# An antibody against the strands of a DUF6504 protein

The surface our antibody covers is made mostly of beta strands, with a few loops alongside, and it mixes small hydrophobic residues and threonines with charged side chains. It belongs to a DUF6504 family protein from Nonomuraea.

Here is the target: MKVVNQLVAVETEADDDAPYPLGRPTTFTWERPGGKRVYRVREILGSWATSRLWWTDNLPHDAPLDIWHYRLEAQSPQGSGVLVLTLDVARQEWRLTGFED

And here is the starting antibody Fv: VH: EVQLQESGPSLVKPSQTLSLTCSVTGDPNRNSIWSWIRKFPGNKLEYMGYIDFTGYADYHPSLKSRISITRDTSKNQHYLQLSSVTTEDTATYYCANGALSYWGEGTLVTVSA VL: DIVLTQSPATLSVTPGDSVSLSCRASQSVDDELHWYQQKSHESPRLLIKYASTRASGIPSRFSGSGSGTDFTLSINSVETEDFGMYFCQQRYDDPYTFGGGTKLEIK

Folding the sequences together gives this model.
């Protein structure tokens, strides 16, 4: 697992069968040297939540503290692989945090 | 659910700048890409370009010299400007998300003297 | 630019008929080929993504097949609400392009 930390554009859809906080990720765009790569999510292989300390991130006391992690099988025209996205629920922000060759 | 709505003038004179606004509601994510597409008389569709959440935009090569896509994140709006229009720019203009799975209602813009 | 050629330009059918619409790409687009329906006075509606995956809420009578350069949208037992324009679209390479469309009309 190679580790990265990059904000990425993510599109989601509703999924009534799984309680994903801001919907099921379906597409994300990874900006790389040489151009962007647009990935479609083929399968969510696993998901889990971690918590952060609200006082270290200067968030309101009632902000959600969950950071959701999604281990995904995803595909682009330039190739496919297993990647990890994270969702900062309080900030509504997605990041690419890992990938496997 | 994501909803998009185009707004702007329906009539523009040749040589002027066409300016349209797309208003977005119901988007659960800050990290989204927004697209502009137009449909000419005769049912020909053209992907015009997009803007991402960082403000980076990219455009169809034939439009690159006269198109600008911008955004105002605080208003959940993004904007299309197309300068030096001719009657060939008469079309219905749509905004959409990056995957083109959510589309606005479209707005007809006629370029006529 | 990748050119998408749709055929036929117009297809006249009776409700209940099964039909196939063709989209041919000027170069391989792998499976980055998507299908849209546009009825009169409506916005385009995504039907099939990635050549063969139905979008959310799309009836099972719609299906897609193909890869590379030759793609097919099939409608099994056309219903009256299916009449309108059908477009294919590729997102394999910039600029993204659409086909010229197939008009599905009542016989």

Nothing here is measured: structures and outcomes alike are computed predictions. Residues are numbered sequentially along each chain. We compare each mutant with the template, the best design so far, from which it is made.

## 1. Heavy-chain N29Y + S32I

We begin in CDR-H1, where N29 hydrogen-bonds to target T12 and W94, and S32 grazes target V10. The mutant is predicted to bind far more weakly. It has no reliable pose; perhaps the larger side chains crowd the loop.

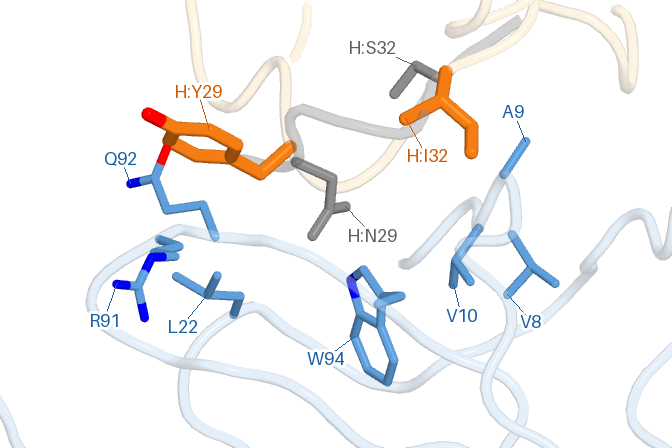
Heavy-chain N29Y + S32I is overlaid on the template's pose, with old side chains gray, new ones orange, and target residues, including V10, L22 and W94, blue. Each close-up shows one of several predicted models, with close polar atoms joined by dashes; the text follows the consensus of the predictions, so the two can differ.

## 2. Heavy-chain R30G + light-chain Y92N

Heavy-chain R30 pairs its backbone with that of target Q92, while light-chain Y92 rests on target P77. Together the swaps are predicted to be very harmful, leaving the placement uncertain. Glycine may loosen the loop, or the aromatic contact may be missed.

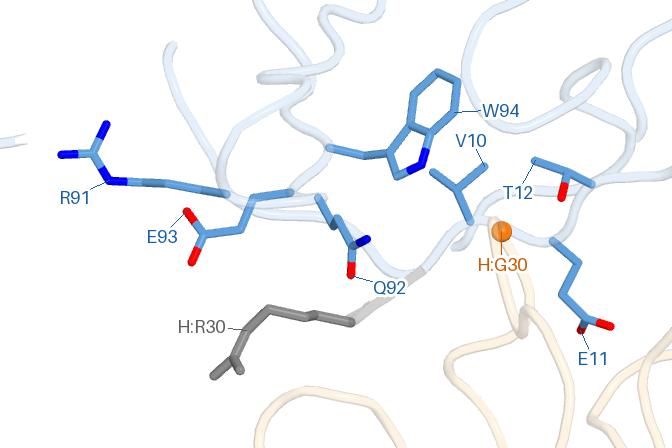
Heavy-chain R30G is overlaid on the template's pose near target Q92, E93 and W94.

## 3. Heavy-chain N29Q + light-chain D30Y + Y96Q

Heavy-chain N29 bonds to target T12 and W94. Light-chain D30 has no lasting contact, and light-chain Y96 only brushes target K36 and V38. This combination is predicted to bind much worse. No dependable complex emerges, though glutamine could be too long for asparagine's bonds.

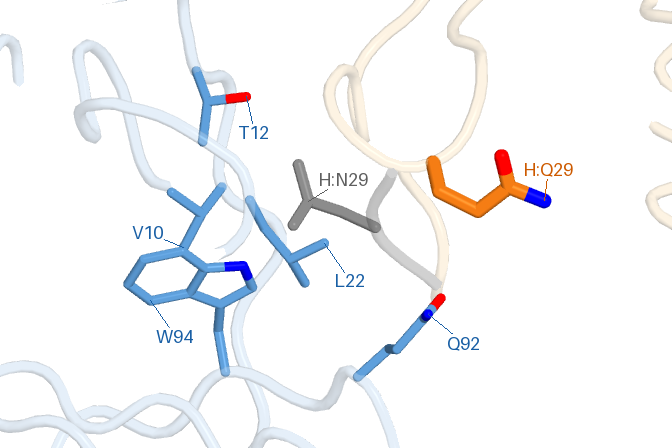
Heavy-chain N29Q appears with target T12, L22 and W94.

## 4. Heavy-chain G98E + A99Y + light-chain D31Y

In CDR-H3, the backbones of G98 and A99 hydrogen-bond to target E11. Light-chain D31 forms a salt bridge with target R40. The antibody is now predicted to bind far more weakly, with no clear pose. Removing that bridge and putting an acid near target E11 are both plausible costs.

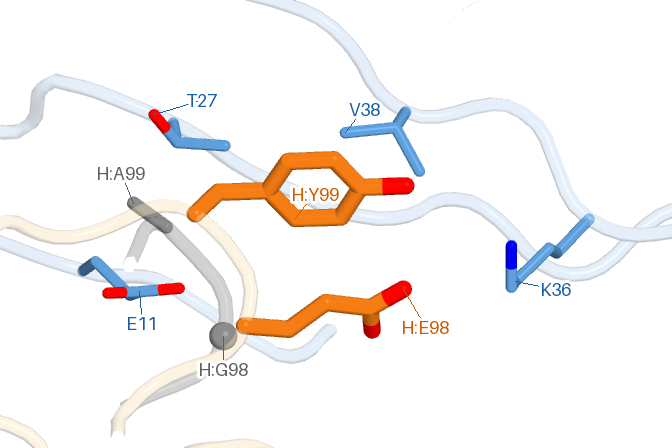
Heavy-chain G98E + A99Y is laid onto the template's pose beside target E11, T27 and V38.

## 5. Heavy-chain Y102F + light-chain Y96V

Both tyrosines sit at the fringe, the heavy-chain one by target T12 and the light-chain one by target K36 and V38. Replacing them is predicted to be very harmful. The pose becomes uncertain, which such faint contacts do not explain.

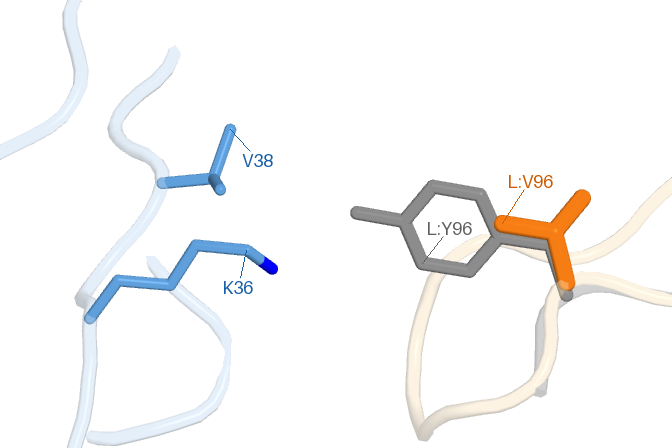
Light-chain Y96V is overlaid on the template's pose near target K36 and V38.

## 6. Heavy-chain N31H

N31 in CDR-H1 lies against target V8 and A9, pairs backbones with target V10, and hydrogen-bonds to the backbone of target W94. With histidine, the design is predicted to bind much worse. We get no trustworthy pose; the ring probably cannot reproduce the small amide's fit.

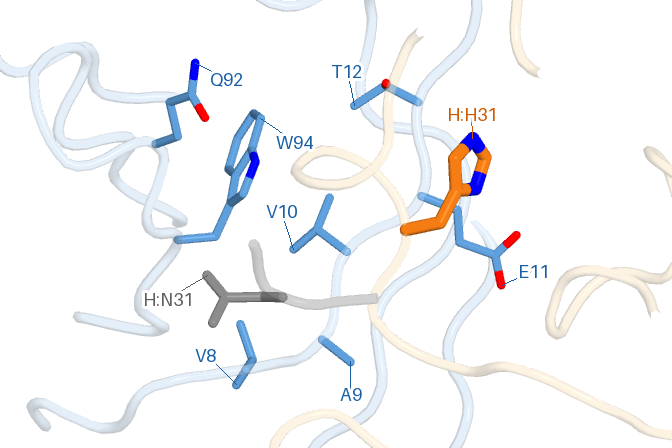
Heavy-chain N31H is laid onto the template's pose among target V8, A9, V10 and W94.

## 7. Heavy-chain N31L

Now the same asparagine, with its bonds to the target backbone, becomes a nonpolar residue of similar size. This swap is predicted to be very harmful, and the placement is unresolved. That suggests the site needs hydrogen bonding as well as a suitable size.

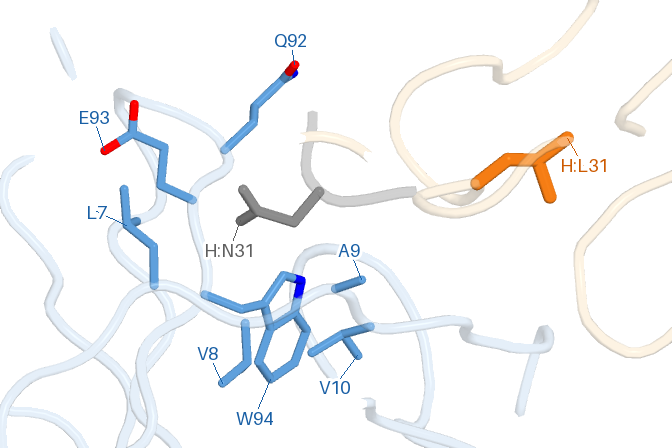
Heavy-chain N31L is overlaid on the template's pose near target V8, V10 and W94.

## 8. Heavy-chain R30S + I33M

In CDR-H1, R30 bonds through its backbone to target Q92, and I33 leans on target A9 and T29. The mutant is predicted to bind far more weakly. Without a reliable pose, we can only guess that flexible methionine fits less snugly, or that serine alters the loop.

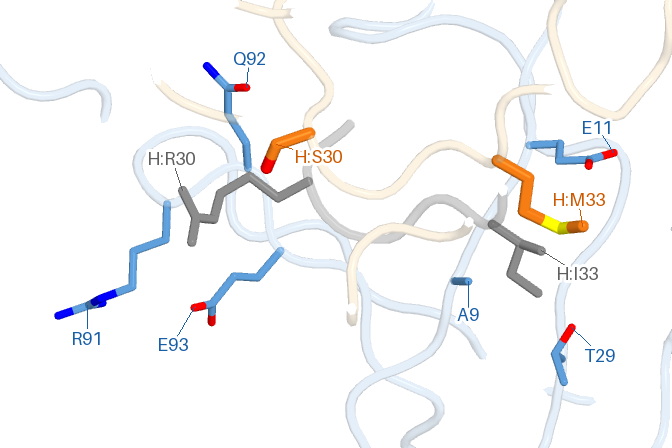
Heavy-chain R30S + I33M is shown with target A9, T29 and Q92.

## 9. Heavy-chain P28I + N31D

Heavy-chain P28 touches target L22, and heavy-chain N31 bonds to the backbone of target V10 and W94. The pair is predicted to be very harmful, with no settled pose. Aspartate lacks asparagine's side-chain hydrogen-bond donor, a likely cost, although losing proline may matter too.

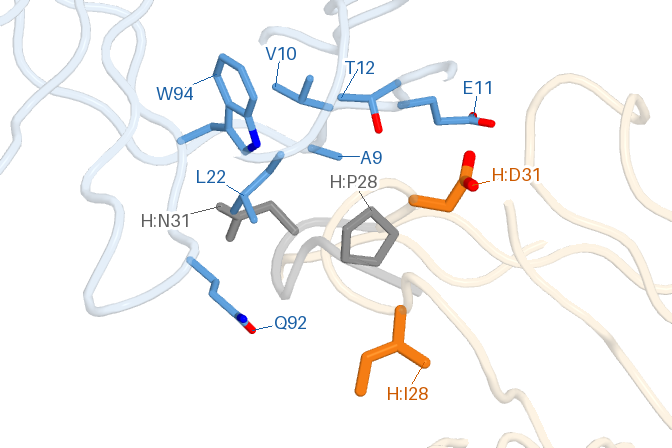
Heavy-chain P28I + N31D is laid onto the template's pose by target V10, L22 and W94.

## 10. Heavy-chain A99Q

A99 in CDR-H3 holds target E11 through a backbone hydrogen bond. With glutamine, the antibody is predicted to bind more tightly, and this becomes the template.

The bond survives, and the longer side chain lies against target E11 and T27, probably covering surface that alanine cannot reach. Elsewhere, heavy-chain Y50 and Y56 engage target E31, and light-chain D94 gains a salt bridge to target K36.

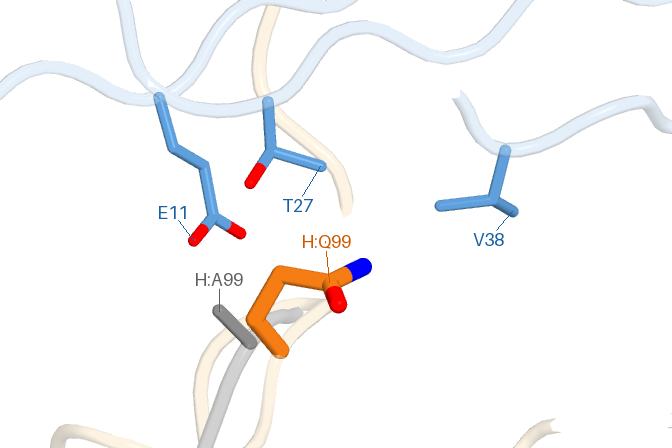
Heavy-chain A99Q appears beside target E11, T27 and V38.

## 11. Heavy-chain Q99E + light-chain Y96H

That glutamine touches target E11 and T27, while light-chain Y96 now rests on target K36. This mutant is predicted to bind much worse. Its contacts cannot be read reliably; repulsion between the new glutamate and target E11 is plausible, but histidine may contribute.

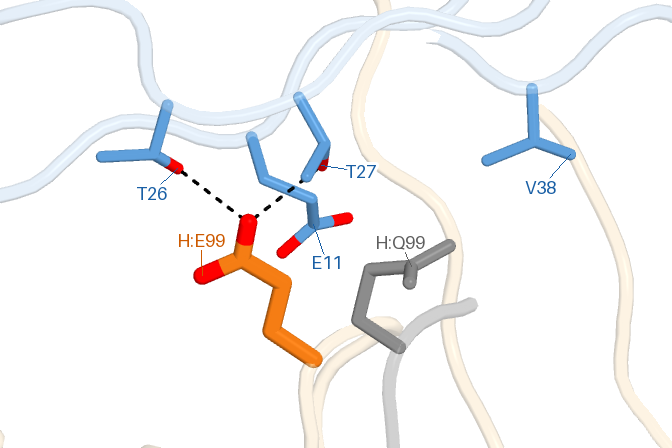
Heavy-chain Q99E is shown with target E11, T26 and T27.

## 12. Heavy-chain F53S + Y56F

In CDR-H2, F53 covers target L7, V8 and A9, and Y56 meets target E31. These swaps are predicted to be very harmful together. No convincing pose remains, possibly because serine leaves the hydrophobic patch uncovered, though the lost tyrosine hydroxyl could also count.

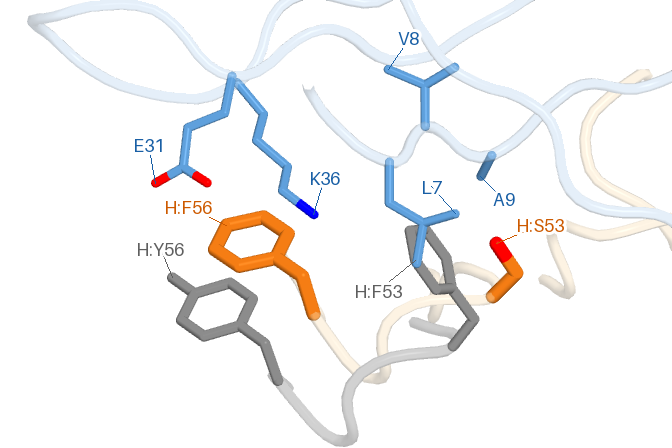
Heavy-chain F53S + Y56F appears with target L7, V8, A9 and E31.

## 13. Light-chain E32W

E32 in CDR-L1 sits against target P77. The tryptophan version is predicted to bind better, so we carry it forward.

The indole spreads across target R40, Q75, S76 and P77, and a broad ring likely suits proline and arginine surfaces. The gain comes despite lost packing between heavy-chain N29 and target W94, and lost contacts from light-chain D94 and Y96 to target K36.

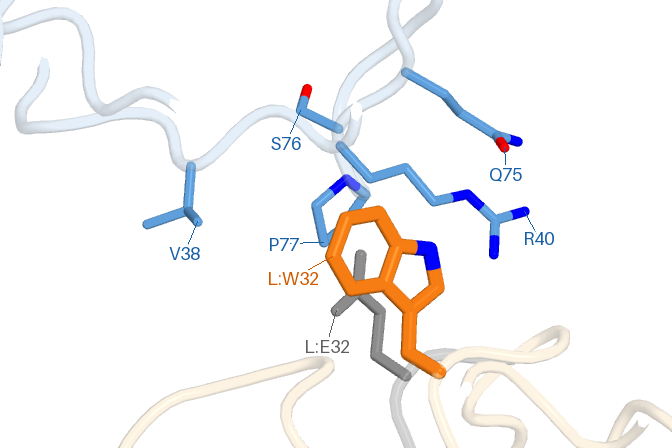
Light-chain E32W is shown with target R40, Q75, S76 and P77.

## 14. Heavy-chain G98H + light-chain R91Q

Heavy-chain G98 offers its backbone to target E11, and light-chain R91 just skims target P77. The combination is predicted to be helpful, and both swaps enter the template.

Histidine keeps the backbone bond, hydrogen-bonds to target T29, and presses against target T29 and K36. Heavy-chain N97 settles against target E11, and light-chain D94 regains its salt bridge. The new glutamine remains peripheral, but it removes a positive charge, so either swap could be responsible.

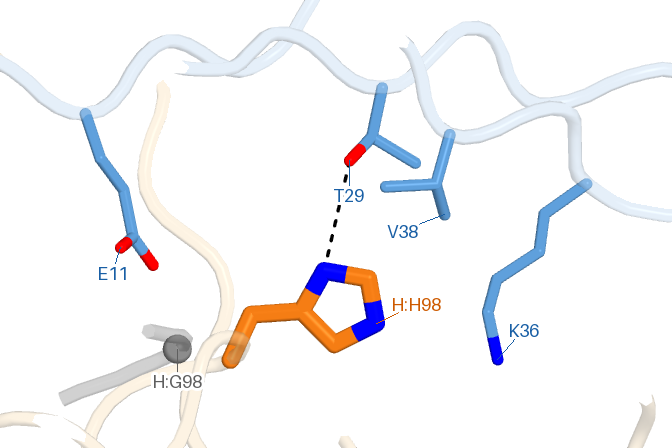
Heavy-chain G98H appears among target E11, T29 and K36.

## 15. Heavy-chain N29T + light-chain D31Y + W32V

Heavy-chain N29 bonds to target T12 and W94, light-chain D31 pairs with target R40, and light-chain W32 spans target V38, R40 and Q75 through P77. The resulting antibody is predicted to bind far more weakly. Its position is unclear; losing both charge and ring around target R40 may be part of the reason.

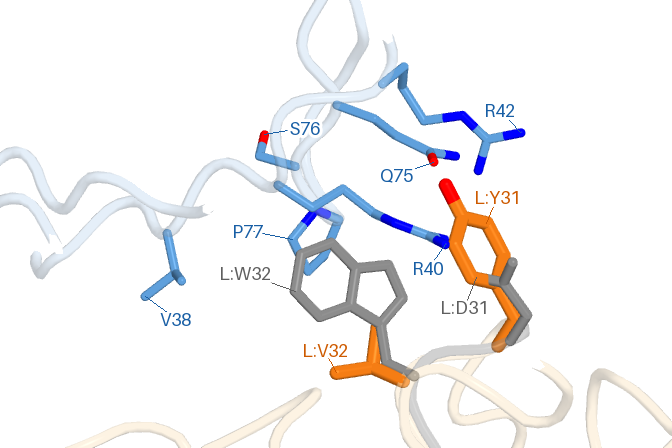
Light-chain D31Y + W32V is overlaid on the template's pose near target R40, Q75 and P77.

## 16. Light-chain Y96W

Y96 in CDR-L3 has only glancing contact with target K36 and V38. Tryptophan is predicted to be harmless, with binding about the same, and the template keeps its tyrosine.

The larger ring scarcely reaches target V38. Light-chain K49 gains a salt bridge to target E13, while heavy-chain H98 loses target T29 and heavy-chain Y50 loses its bond to target E31. These shifts may cancel.

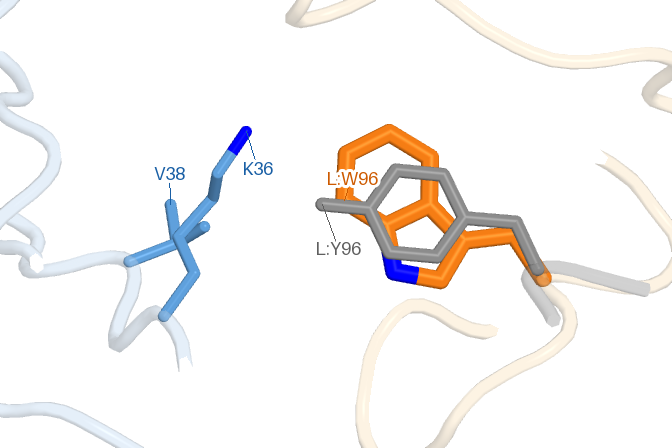
Light-chain Y96W is shown beside target K36 and V38.

## 17. Heavy-chain P28S + Q99R + light-chain W32E

Heavy-chain P28 contacts target L22 and Q92, heavy-chain Q99 lies on target E11 and T27, and light-chain W32 covers the patch around target R40 and P77. This set is predicted to be very harmful. There is no firm pose to inspect, but giving up two residues that each helped on their own is a likely cause.

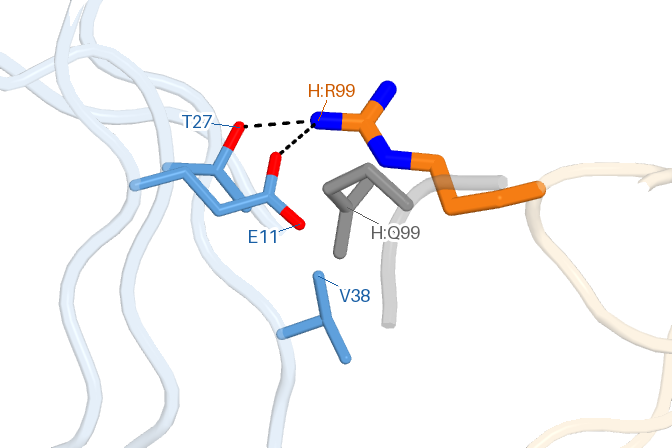
Heavy-chain Q99R appears with target E11, T27 and V38.

## 18. Heavy-chain P28K + Y50F + F53Y

Heavy-chain P28 touches target L22 and bonds through its backbone to target Q92. In CDR-H2, Y50 hydrogen-bonds to target E31 and leans on target K36, while F53 covers target L7 through A9. The mutant is predicted to bind more tightly and takes over as the template.

The new phenylalanine meets target V38, but the lysine and new tyrosine hardly reach the target. Heavy-chain N29 trades its bond to target T12 for one to the target V10 backbone, and nestles against target T12 and L22. Heavy-chain R30 loses its backbone pairing with target Q92, and heavy-chain N31 its bond to target W94. The loops may simply sit better, but these contacts single out no one swap.

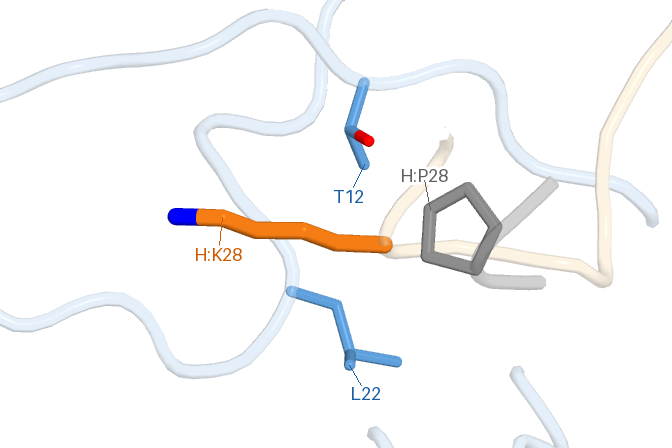
Heavy-chain P28K is shown near target T12 and L22.

## What this target wants from a binder

Mutant 18 is the best overall and is predicted to bind far better than the start. It carries heavy-chain P28K + Y50F + F53Y + G98H + A99Q and light-chain E32W + R91Q.

Here is its sequence: VH: EVQLQESGPSLVKPSQTLSLTCSVTGDKNRNSIWSWIRKFPGNKLEYMGFIDYTGYADYHPSLKSRISITRDTSKNQHYLQLSSVTTEDTATYYCANHQLSYWGEGTLVTVSA VL: DIVLTQSPATLSVTPGDSVSLSCRASQSVDDWLHWYQQKSHESPRLLIKYASTRASGIPSRFSGSGSGTDFTLSINSVETEDFGMYFCQQQYDDPYTFGGGTKLEIK

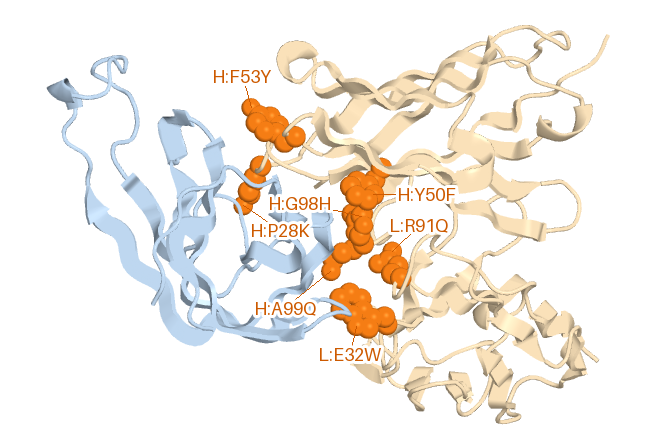
The whole final complex shows the target in pale blue, the antibody in pale orange, and side chains that differ from the start as orange spheres.

The predictions favor small amides at heavy-chain 29 and 31, bonding to the target backbone around V10. The evidence is firmest at 31, where histidine and leucine are each tested alone. Nearby, hydrophobic heavy-chain I33 lies on target A9, T27 and F28, and acidic heavy-chain D52 pairs with target K36.

Around target E11, they favor hydrogen bonds from heavy-chain N97 and the backbones of heavy-chain 98 and 99, with a neutral glutamine at 99 adding contact. On the light chain, they favor a broad aromatic at 32 over target R40 and Q75 through P77, accompanied by salt bridges from light-chain D31 to target R40 and light-chain K49 to target E13.

They argue against a ring or a nonpolar residue at heavy-chain 31. More tentatively, since these swaps come only in combinations, they disfavor replacing heavy-chain N29, placing acids beside target E11, and stripping the acid or the tryptophan from beside target R40.